A nanobody against a Planctomycetota acyl carrier protein

A protein surface that mixes hydrophobic side chains with carboxylates poses a double problem: a binder must cover the nonpolar groups while leaving the charged ones access to water or a polar partner. The site considered here, a largely helical face of an acyl carrier protein from Planctomycetota, was of this kind. All structures and binding outcomes were computed, and none has been tested by experiment.

Target sequence: MEDNVSIKQRIRGYIKDNVLLGDGDIPDEDTSFTETGILDSTGFLGLITFVETEFGIEISDDELDPENLETLSKISAFIQRKLEEKETTRKAS

Starting nanobody sequence: QVQLVESGGGLVQAGGSLRLSCAASGFKLWLGEVHWYRQAPGKEREWVAAIEFFSGETHYADSVKGRFTISRDNAKNTVYLQMNSLKPEDTAVYYCNVELETKSGDPEDYWGQGTQVTVSA

Modelled complex:
């Protein structure tokens, strides 16, 4: 299982390399992405696609809300919950 | 239930101000583009203003630029239309519309029931 620090660092790497292109600062982990201006909604959906691929999880459209995903801390906690759900479902089958 | 509810309409004298609200329940506006439209009796529905909720980017029809301001409140899941320097020609039913982006790329489209704005001379 990934821990929150490892998850956060992988997402920071994506943002640095694909959004900021090495120019600018990674937002504080508790700052809303809507407040930073580094992403628009299309760019944010790109981040969600990266997360699904990188961590092997599925994020449904009804899970795309700010309580789950608006900050780095929230995304990291959400991913961890999804990975725990995936492991529980796999063990039950 | 998915629902958009407009409020804040009413009767106001020319030159006055009103603030309309569009509140969403049952879904989040976060990845949505929110529009205000208006329709006066006997006329076609007219686009007024838009905001992309995520970024806060705004656009306005020429007829309202400088008088109307669209804004958002992420915590309240609500969009506002501040209408200043109102004119009798602003009299209409005002409708809120949301286009949500989805991962599939096919946006979902929702409409409110409208709120009446009447501007007297």
């Amino acid at each position: 299982m990934e821990d929150n620090v490892s998850i956060k660092q992988r997402i920071r790497g994506y943002i640095k390399d694909n959004v900021l292109l090495g120019d600018g600062d990674i937002p504080d982990e508790d700052t809303s992405f809507t407040e930073t201006g580094i992403l628009d909604s299309t760019g944010f959906l790109g981040l969600i696609t990266f997360v699904e691929t990188e961590f092997g999880i599925e994020i449904s459209d009804d899970e795309l809300d700010p309580e789950n995903l608006e900050t780095l801390s929230k995304i990291s906690a959400f991913i961890q919950r999804k990975l725990e759900e995936k492991e529980t479902t796999r063990k039950a089958s | 239930q998915v629902q958009l509810v407009e409020s804040g309409g009413g009767l106001v004298q020319a030159g006055g101000s009103l603030r309309l609200s569009c509140a969403a329940s049952g879904f989040k506006l976060w990845l949505g583009e929110v529009h205000w439209y208006r329709q006066a009796p006997g006329k076609e529905r007219e686009w007024v203003a838009a905001i992309e909720f995520f970024s806060g980017e705004t656009h306005y029809a020429d007829s309202v630029k400088g008088r109307f301001t669209i804004s958002r409140d992420n915590a309240k899941n609500t969009v506002y239309l501040q209408m200043n320097s109102l004119k009798p020609e602003d009299t209409a039913v005002y409708y809120c519309n949301v286009e949500l982006e989805t991962k599939s790329g096919d946006p979902e489209d929702y409409w409110g029931q409208g709120t009446q704005v009447t501007v007297s001379a």

Residues were numbered sequentially along each chain, without an antibody numbering scheme. At the start, the nanobody's CDR1 lay against target F44, L45 and the stretch around P66, CDR2 met the region around target S41, and CDR3 reached toward target E52 and D61. Each step made replacements in the working design, the best nanobody up to that point, and was judged against it.

1. With F53V+S55Q in CDR2, the nanobody was more likely to bind, by the model. S55 had made no steady contact, whereas the longer Q55 hydrogen-bonded to the backbone of target L39 and rested against target D40. Position 53 had no steady partner before or after. Elsewhere, binder K28 and N74 gained contact with target D62 and P66, respectively. The new hydrogen bond was a plausible cause, though neither replacement was tested alone. Both entered the working design.

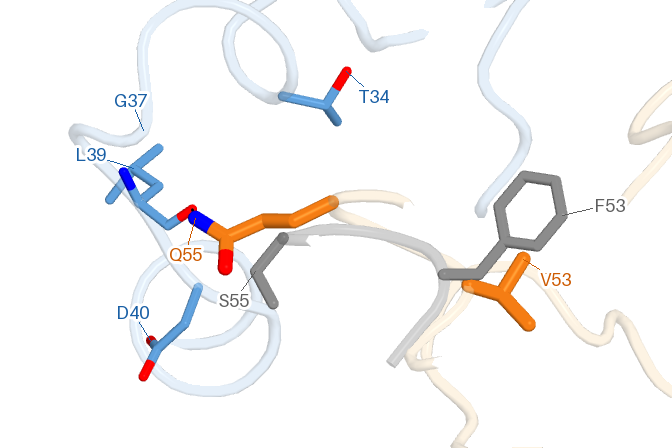
S55Q and F53V are shown with target T34, G37, L39 and D40, with old side chains in gray, new ones in orange and target residues in blue. Throughout, dashed lines are the polar contacts of just the one model drawn; only those that persist from model to model count as bonds in the text.

2. W30Y+Q55T, in CDR1 and CDR2, was expected to reduce affinity. Tyrosine kept the tryptophan's contacts with target F44, L64, D65 and P66 but missed L69 and E70. Threonine touched target D40 without bonding to the L39 backbone, and binder K28 lost target D62. Either shorter side chain could have been responsible, and neither was kept.

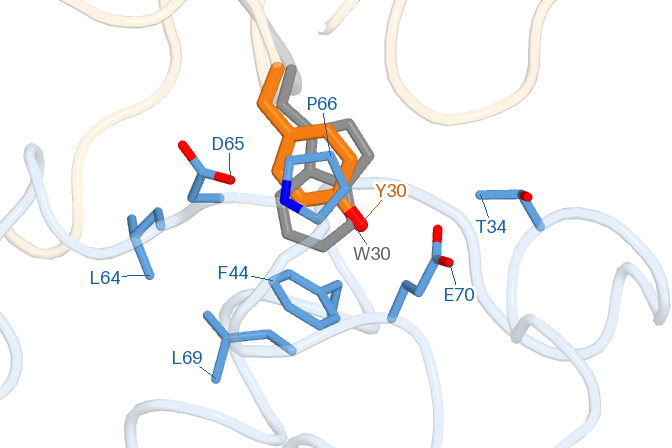
W30Y is shown with target F44, L64, P66, L69 and E70.

3. F54V in CDR2 made binding much less likely, by the model. The phenyl ring had spanned target T34, L39, D40, S41 and F44, while valine reached only T34 and S41. A small branched group apparently could not replace the broad face of the ring, so F54 stayed.

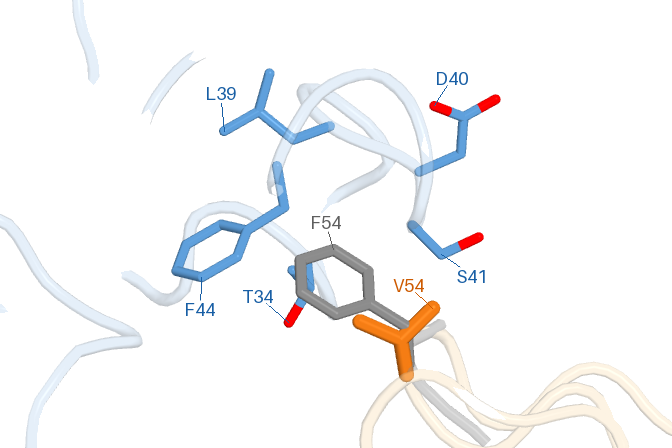
F54V is shown with target T34, L39, D40, S41 and F44.

4. A reduction in affinity was predicted for L31Q in CDR1. Leucine had fitted against target S41, F44, L45 and L64. Glutamine retained only L45 and L64, and binder F54 lost target L39. An amide is costly to withdraw from water and probably suited this nonpolar patch poorly. L31 was retained.

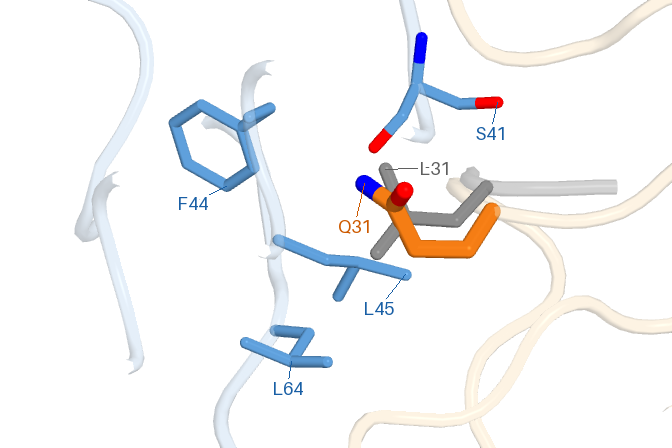
L31Q is shown with target S41, F44, L45 and L64.

5. F54P in CDR2 was expected to reduce affinity sharply and was discarded. The variant could not be placed reliably on the target, so its contacts were unknown. Proline removed the aromatic group that had bridged target T34 and F44, and its constrained backbone may also have altered the loop.

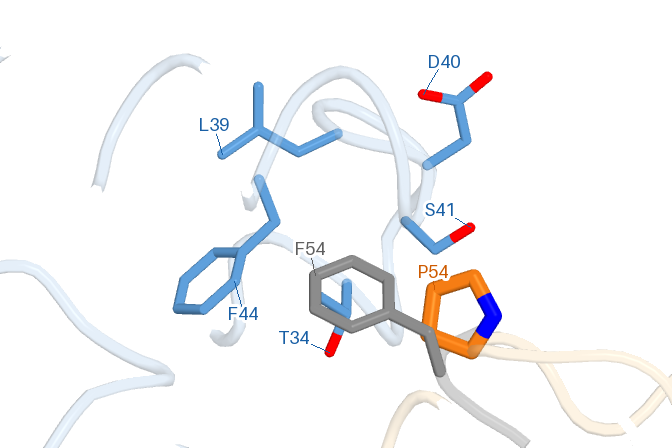
F54P is shown with target T34, L39, D40, S41 and F44.

6. L31N+F54S, in CDR1 and CDR2, left the nanobody far less likely to bind, by the model. No dependable complex emerged. Both original side chains had touched target F44, and small polar substitutes presumably removed much of the hydrophobic cover around it. The pair was set aside.

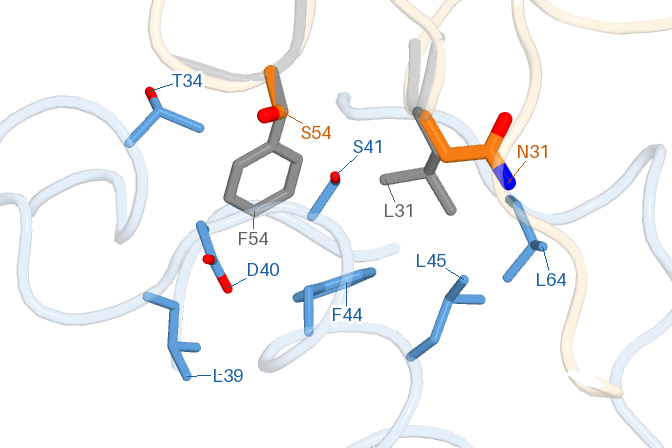
F54S and L31N, laid onto the working design's pose, are shown with target T34, L39, F44, L45 and L64.

7. Predicted affinity fell with W30L in CDR1. The indole had stretched across target F44, L64, D65, P66, L69 and E70, but leucine touched P66 alone. A new contact between binder K103 and target I59 did not compensate. Hydrophobic character without breadth seemed insufficient, and W30 stayed.

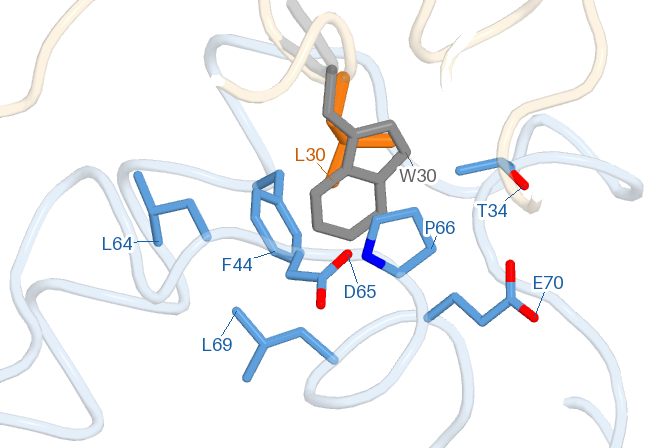
W30L is shown with target F44, L64, D65, P66, L69 and E70.

8. For W30V, at the same CDR1 position, the expected reduction in affinity was large. This variant had no credible bound arrangement and was dropped. Valine is shorter than leucine and fared worse, consistent with a need for reach across the surface from target F44 to E70.

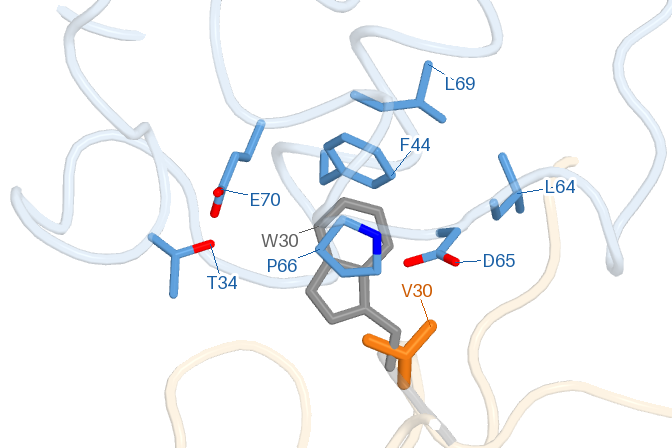
W30V is shown with target F44, L64, D65, P66, L69 and E70.

9. F54G+E101G, in CDR2 and CDR3, made binding much less likely, by the model. The pair removed both the phenyl ring and a glutamate that had hydrogen-bonded to target S41 and T42, including the T42 backbone. The variant's placement was uncertain, and the cost of losing E101 could not be separated from that of losing F54. Neither replacement was kept.

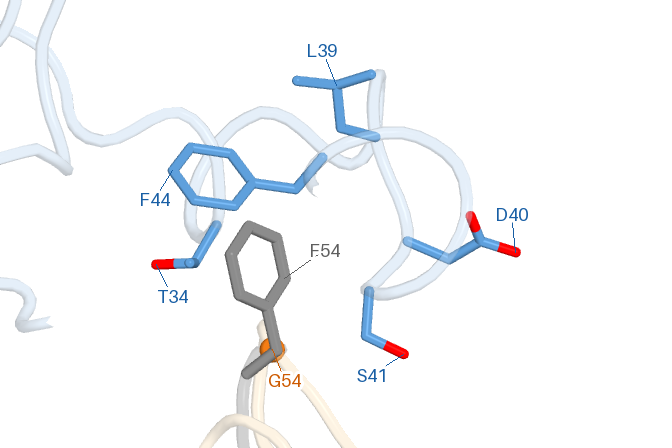
F54G, laid onto the working design's pose, is shown with target T34, L39, D40, S41 and F44.

10. Q55G in CDR2 was expected to reduce affinity greatly, and it yielded no reliable complex. Glycine had no side chain with which to reach target D40 or the L39 backbone, and it may also have loosened the loop. Since the starting serine had supported a bound arrangement without those contacts, their loss was probably only part of the explanation. Q55 remained.

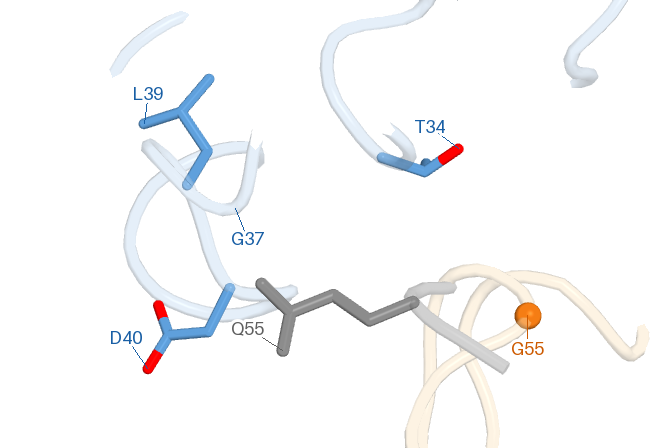
Q55G, laid onto the working design's pose, is shown with target T34, G37, L39 and D40.

11. K28V in CDR1 left predicted affinity essentially unchanged. Lysine had touched target D62 and formed a salt bridge with D65. Valine lay against both without pairing charges, while binder W30 gained target T34. The salt bridge thus appeared dispensable, as ion pairs exposed to water often are. The working design kept K28.

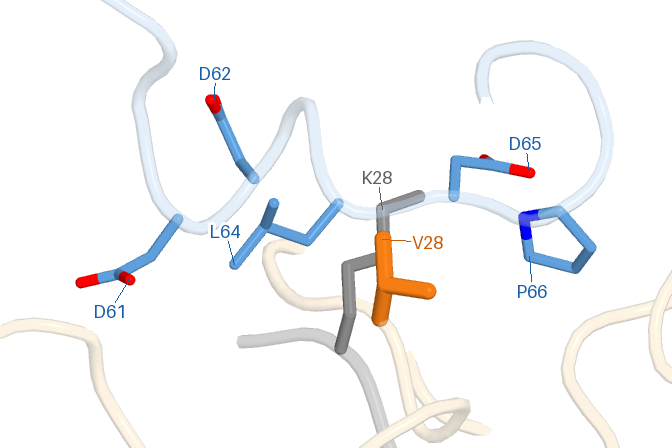
K28V is shown with target D61, D62, L64, D65 and P66.

12. With L31G+E101M, in CDR1 and CDR3, the nanobody was far less likely to bind, by the model. Its position on the target could not be settled. Glycine removed the side chain beside target F44 and L45, and methionine lacked the carboxylate that had bonded to target S41 and T42. Either loss might have dominated, and the pair was discarded.

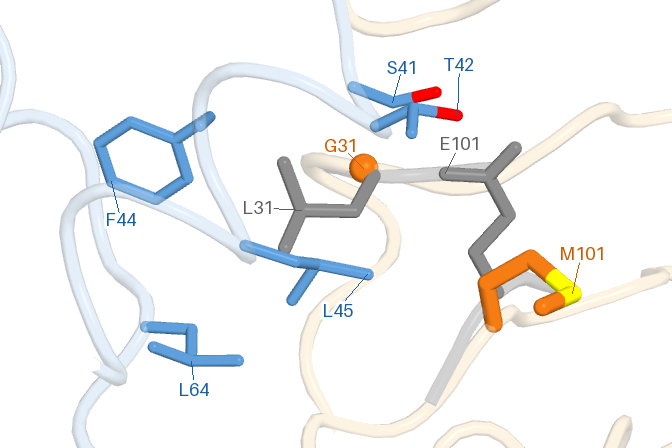
E101M and L31G are shown with target S41, T42, F44, L45 and L64.

13. F54T in CDR2 was expected to reduce affinity and was not adopted. Like valine, threonine kept target T34 and S41 while losing L39, D40 and F44, which again suggested inadequate coverage. Its penalty was milder than valine's, a difference the contacts did not explain.

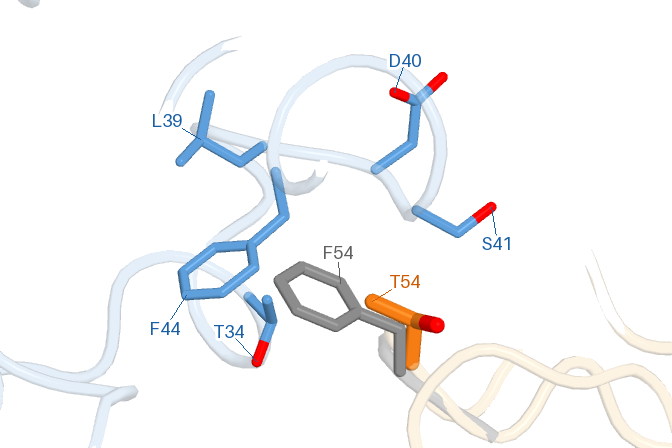
F54T is shown with target T34, L39, D40, S41 and F44.

14. K28I+F54Y, in CDR1 and CDR2, lowered the modelled likelihood of binding. Isoleucine gave up the salt bridge but touched target D62, L64 and D65. Tyrosine preserved the ring's contacts except that with target L39. Because valine had been tolerated at binder position 28, the added hydroxyl was the likelier cause, although it was not isolated. Both replacements were dropped.

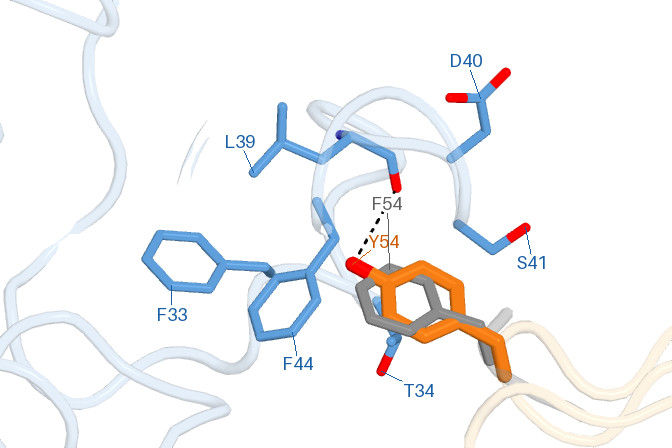
F54Y is shown with target F33, T34, L39, D40, S41 and F44.

15. Reduced affinity was expected from W30F+T102I, in CDR1 and CDR3. Phenylalanine met target T34, F44, D65 and P66 but lost L64, L69 and E70, and binder K28 lost target D62. Binder position 102 only grazed the target, at L45 before and D61 afterward. The contacts pointed to the smaller ring, without proving it responsible, and the working design stood.

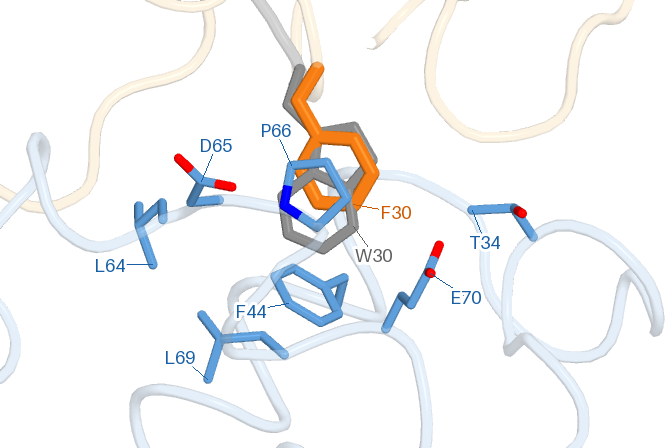
W30F is shown with target T34, F44, L64, P66, L69 and E70.

16. L31I+F54Y, in CDR1 and CDR2, made binding far less likely, by the model. Isoleucine lost target L64, and tyrosine lost target T34 and L39. Binder K28 also parted from target D62 and D65, and binder N74 from target P66. Such scattered losses suggested that two conservative replacements had together shifted the fit. Neither was carried forward.

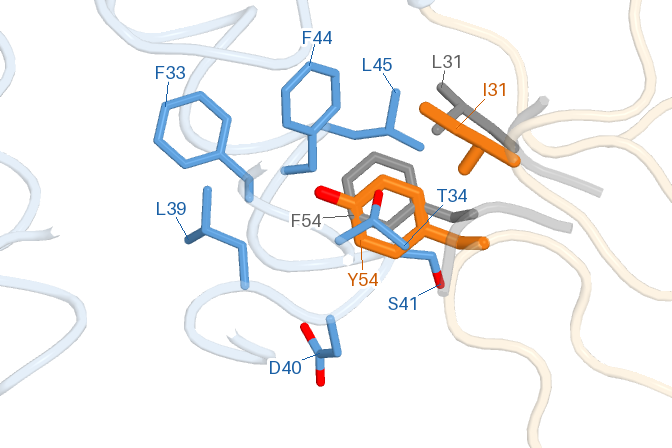
F54Y and L31I are shown with target T34, L39, S41, F44 and L45.

17. K28F in CDR1 was expected to enhance affinity. In place of lysine's contact with target D62 and salt bridge to D65, the ring lay along target L64, D65 and P66. Binder W30 gained target T34 and a hydrogen bond to the L64 backbone, and binder F54 reached target F33, although binder N74 lost P66. Broad nonpolar contact apparently outweighed the ion pair. F28 joined the working design.

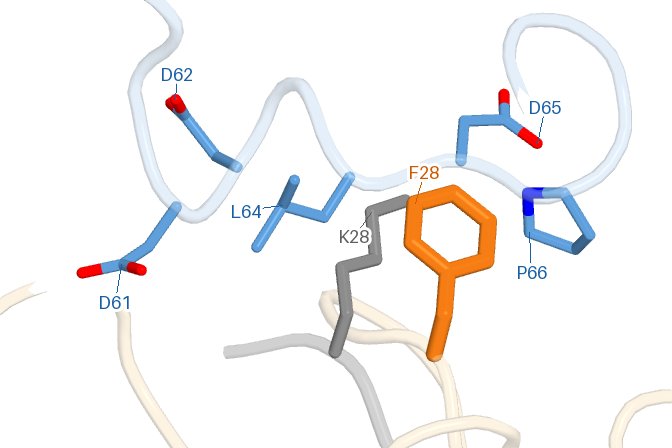
K28F is shown with target D61, D62, L64, D65 and P66.

18. After E33T+P107V, in CDR1 and CDR3, the nanobody was more likely to bind, by the model. The contacts did not explain this: neither position steadily touched the target before or after, and binder Q55 and K103 lost packing against target L39 and I59, respectively. Removing a negative charge from the partner of an acidic protein, or freeing the CDR3 backbone, might have helped. Both replacements entered the working design.

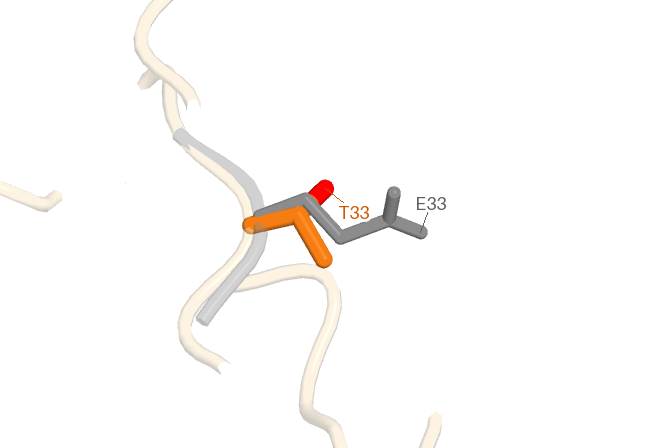
E33T is shown with no target residue close enough to be drawn.

19. A large reduction in affinity was predicted for F28Y+F54L, in CDR1 and CDR2. Tyrosine hydrogen-bonded to target D65 but lost L64, while leucine kept the phenyl ring's partners except target S41. Binder W30 lost target T34, and binder L31 lost target S41 and L45. The disturbance seemed to spread through the hydrophobic cluster, but could not be assigned to either replacement. The pair was rejected.

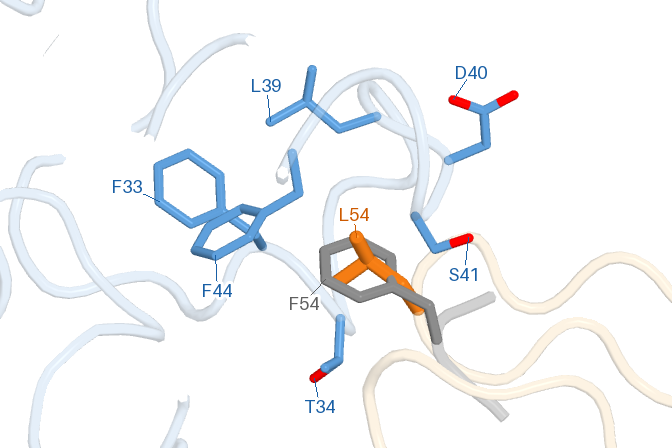
F54L is shown with target F33, T34, L39, D40, S41 and F44.

The best design was the one reached in step 18, carrying K28F+E33T+F53V+S55Q+P107V. By the model, it was far more likely to bind than the starting nanobody, and its interface was predicted with confidence.

Final nanobody sequence: QVQLVESGGGLVQAGGSLRLSCAASGFFLWLGTVHWYRQAPGKEREWVAAIEVFQGETHYADSVKGRFTISRDNAKNTVYLQMNSLKPEDTAVYYCNVELETKSGDVEDYWGQGTQVTVSA

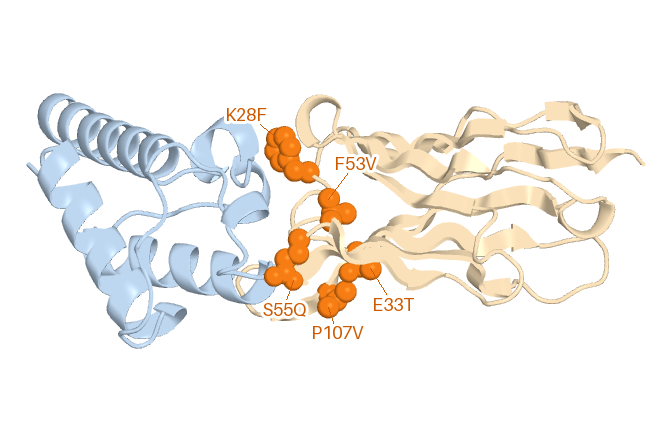
The whole final complex is shown with the target in pale blue, the binder in pale orange and the side chains that differ from the start as orange spheres.

For this target, the predictions favored a closely fitted hydrophobic cluster around target F44. The binder supplied it with a broad indole at position 30, a leucine at 31 against target L45 and L64, and a phenyl ring at 54 extending toward target F33 and L39. A further phenyl ring at binder position 28, along target L64 to P66, was preferred to lysine despite the nearby carboxylates.

Polar side chains completed the modelled interface. Binder Q55 hydrogen-bonded to the target L39 backbone, and binder E101 to target T42. Binder K103 paired with target E52 and formed backbone-mediated hydrogen bonds with target I59 and D61. Of these, only Q55 was replaced alone, and the separate contributions of binder T33, V53 and V107 also remained unknown. The predictions argued against smaller side chains at binder positions 30 and 54, a polar one at 31 and glycine at 55. Even close analogues at 30, 31 and 54 called for caution, since every variant containing one was expected to lose affinity.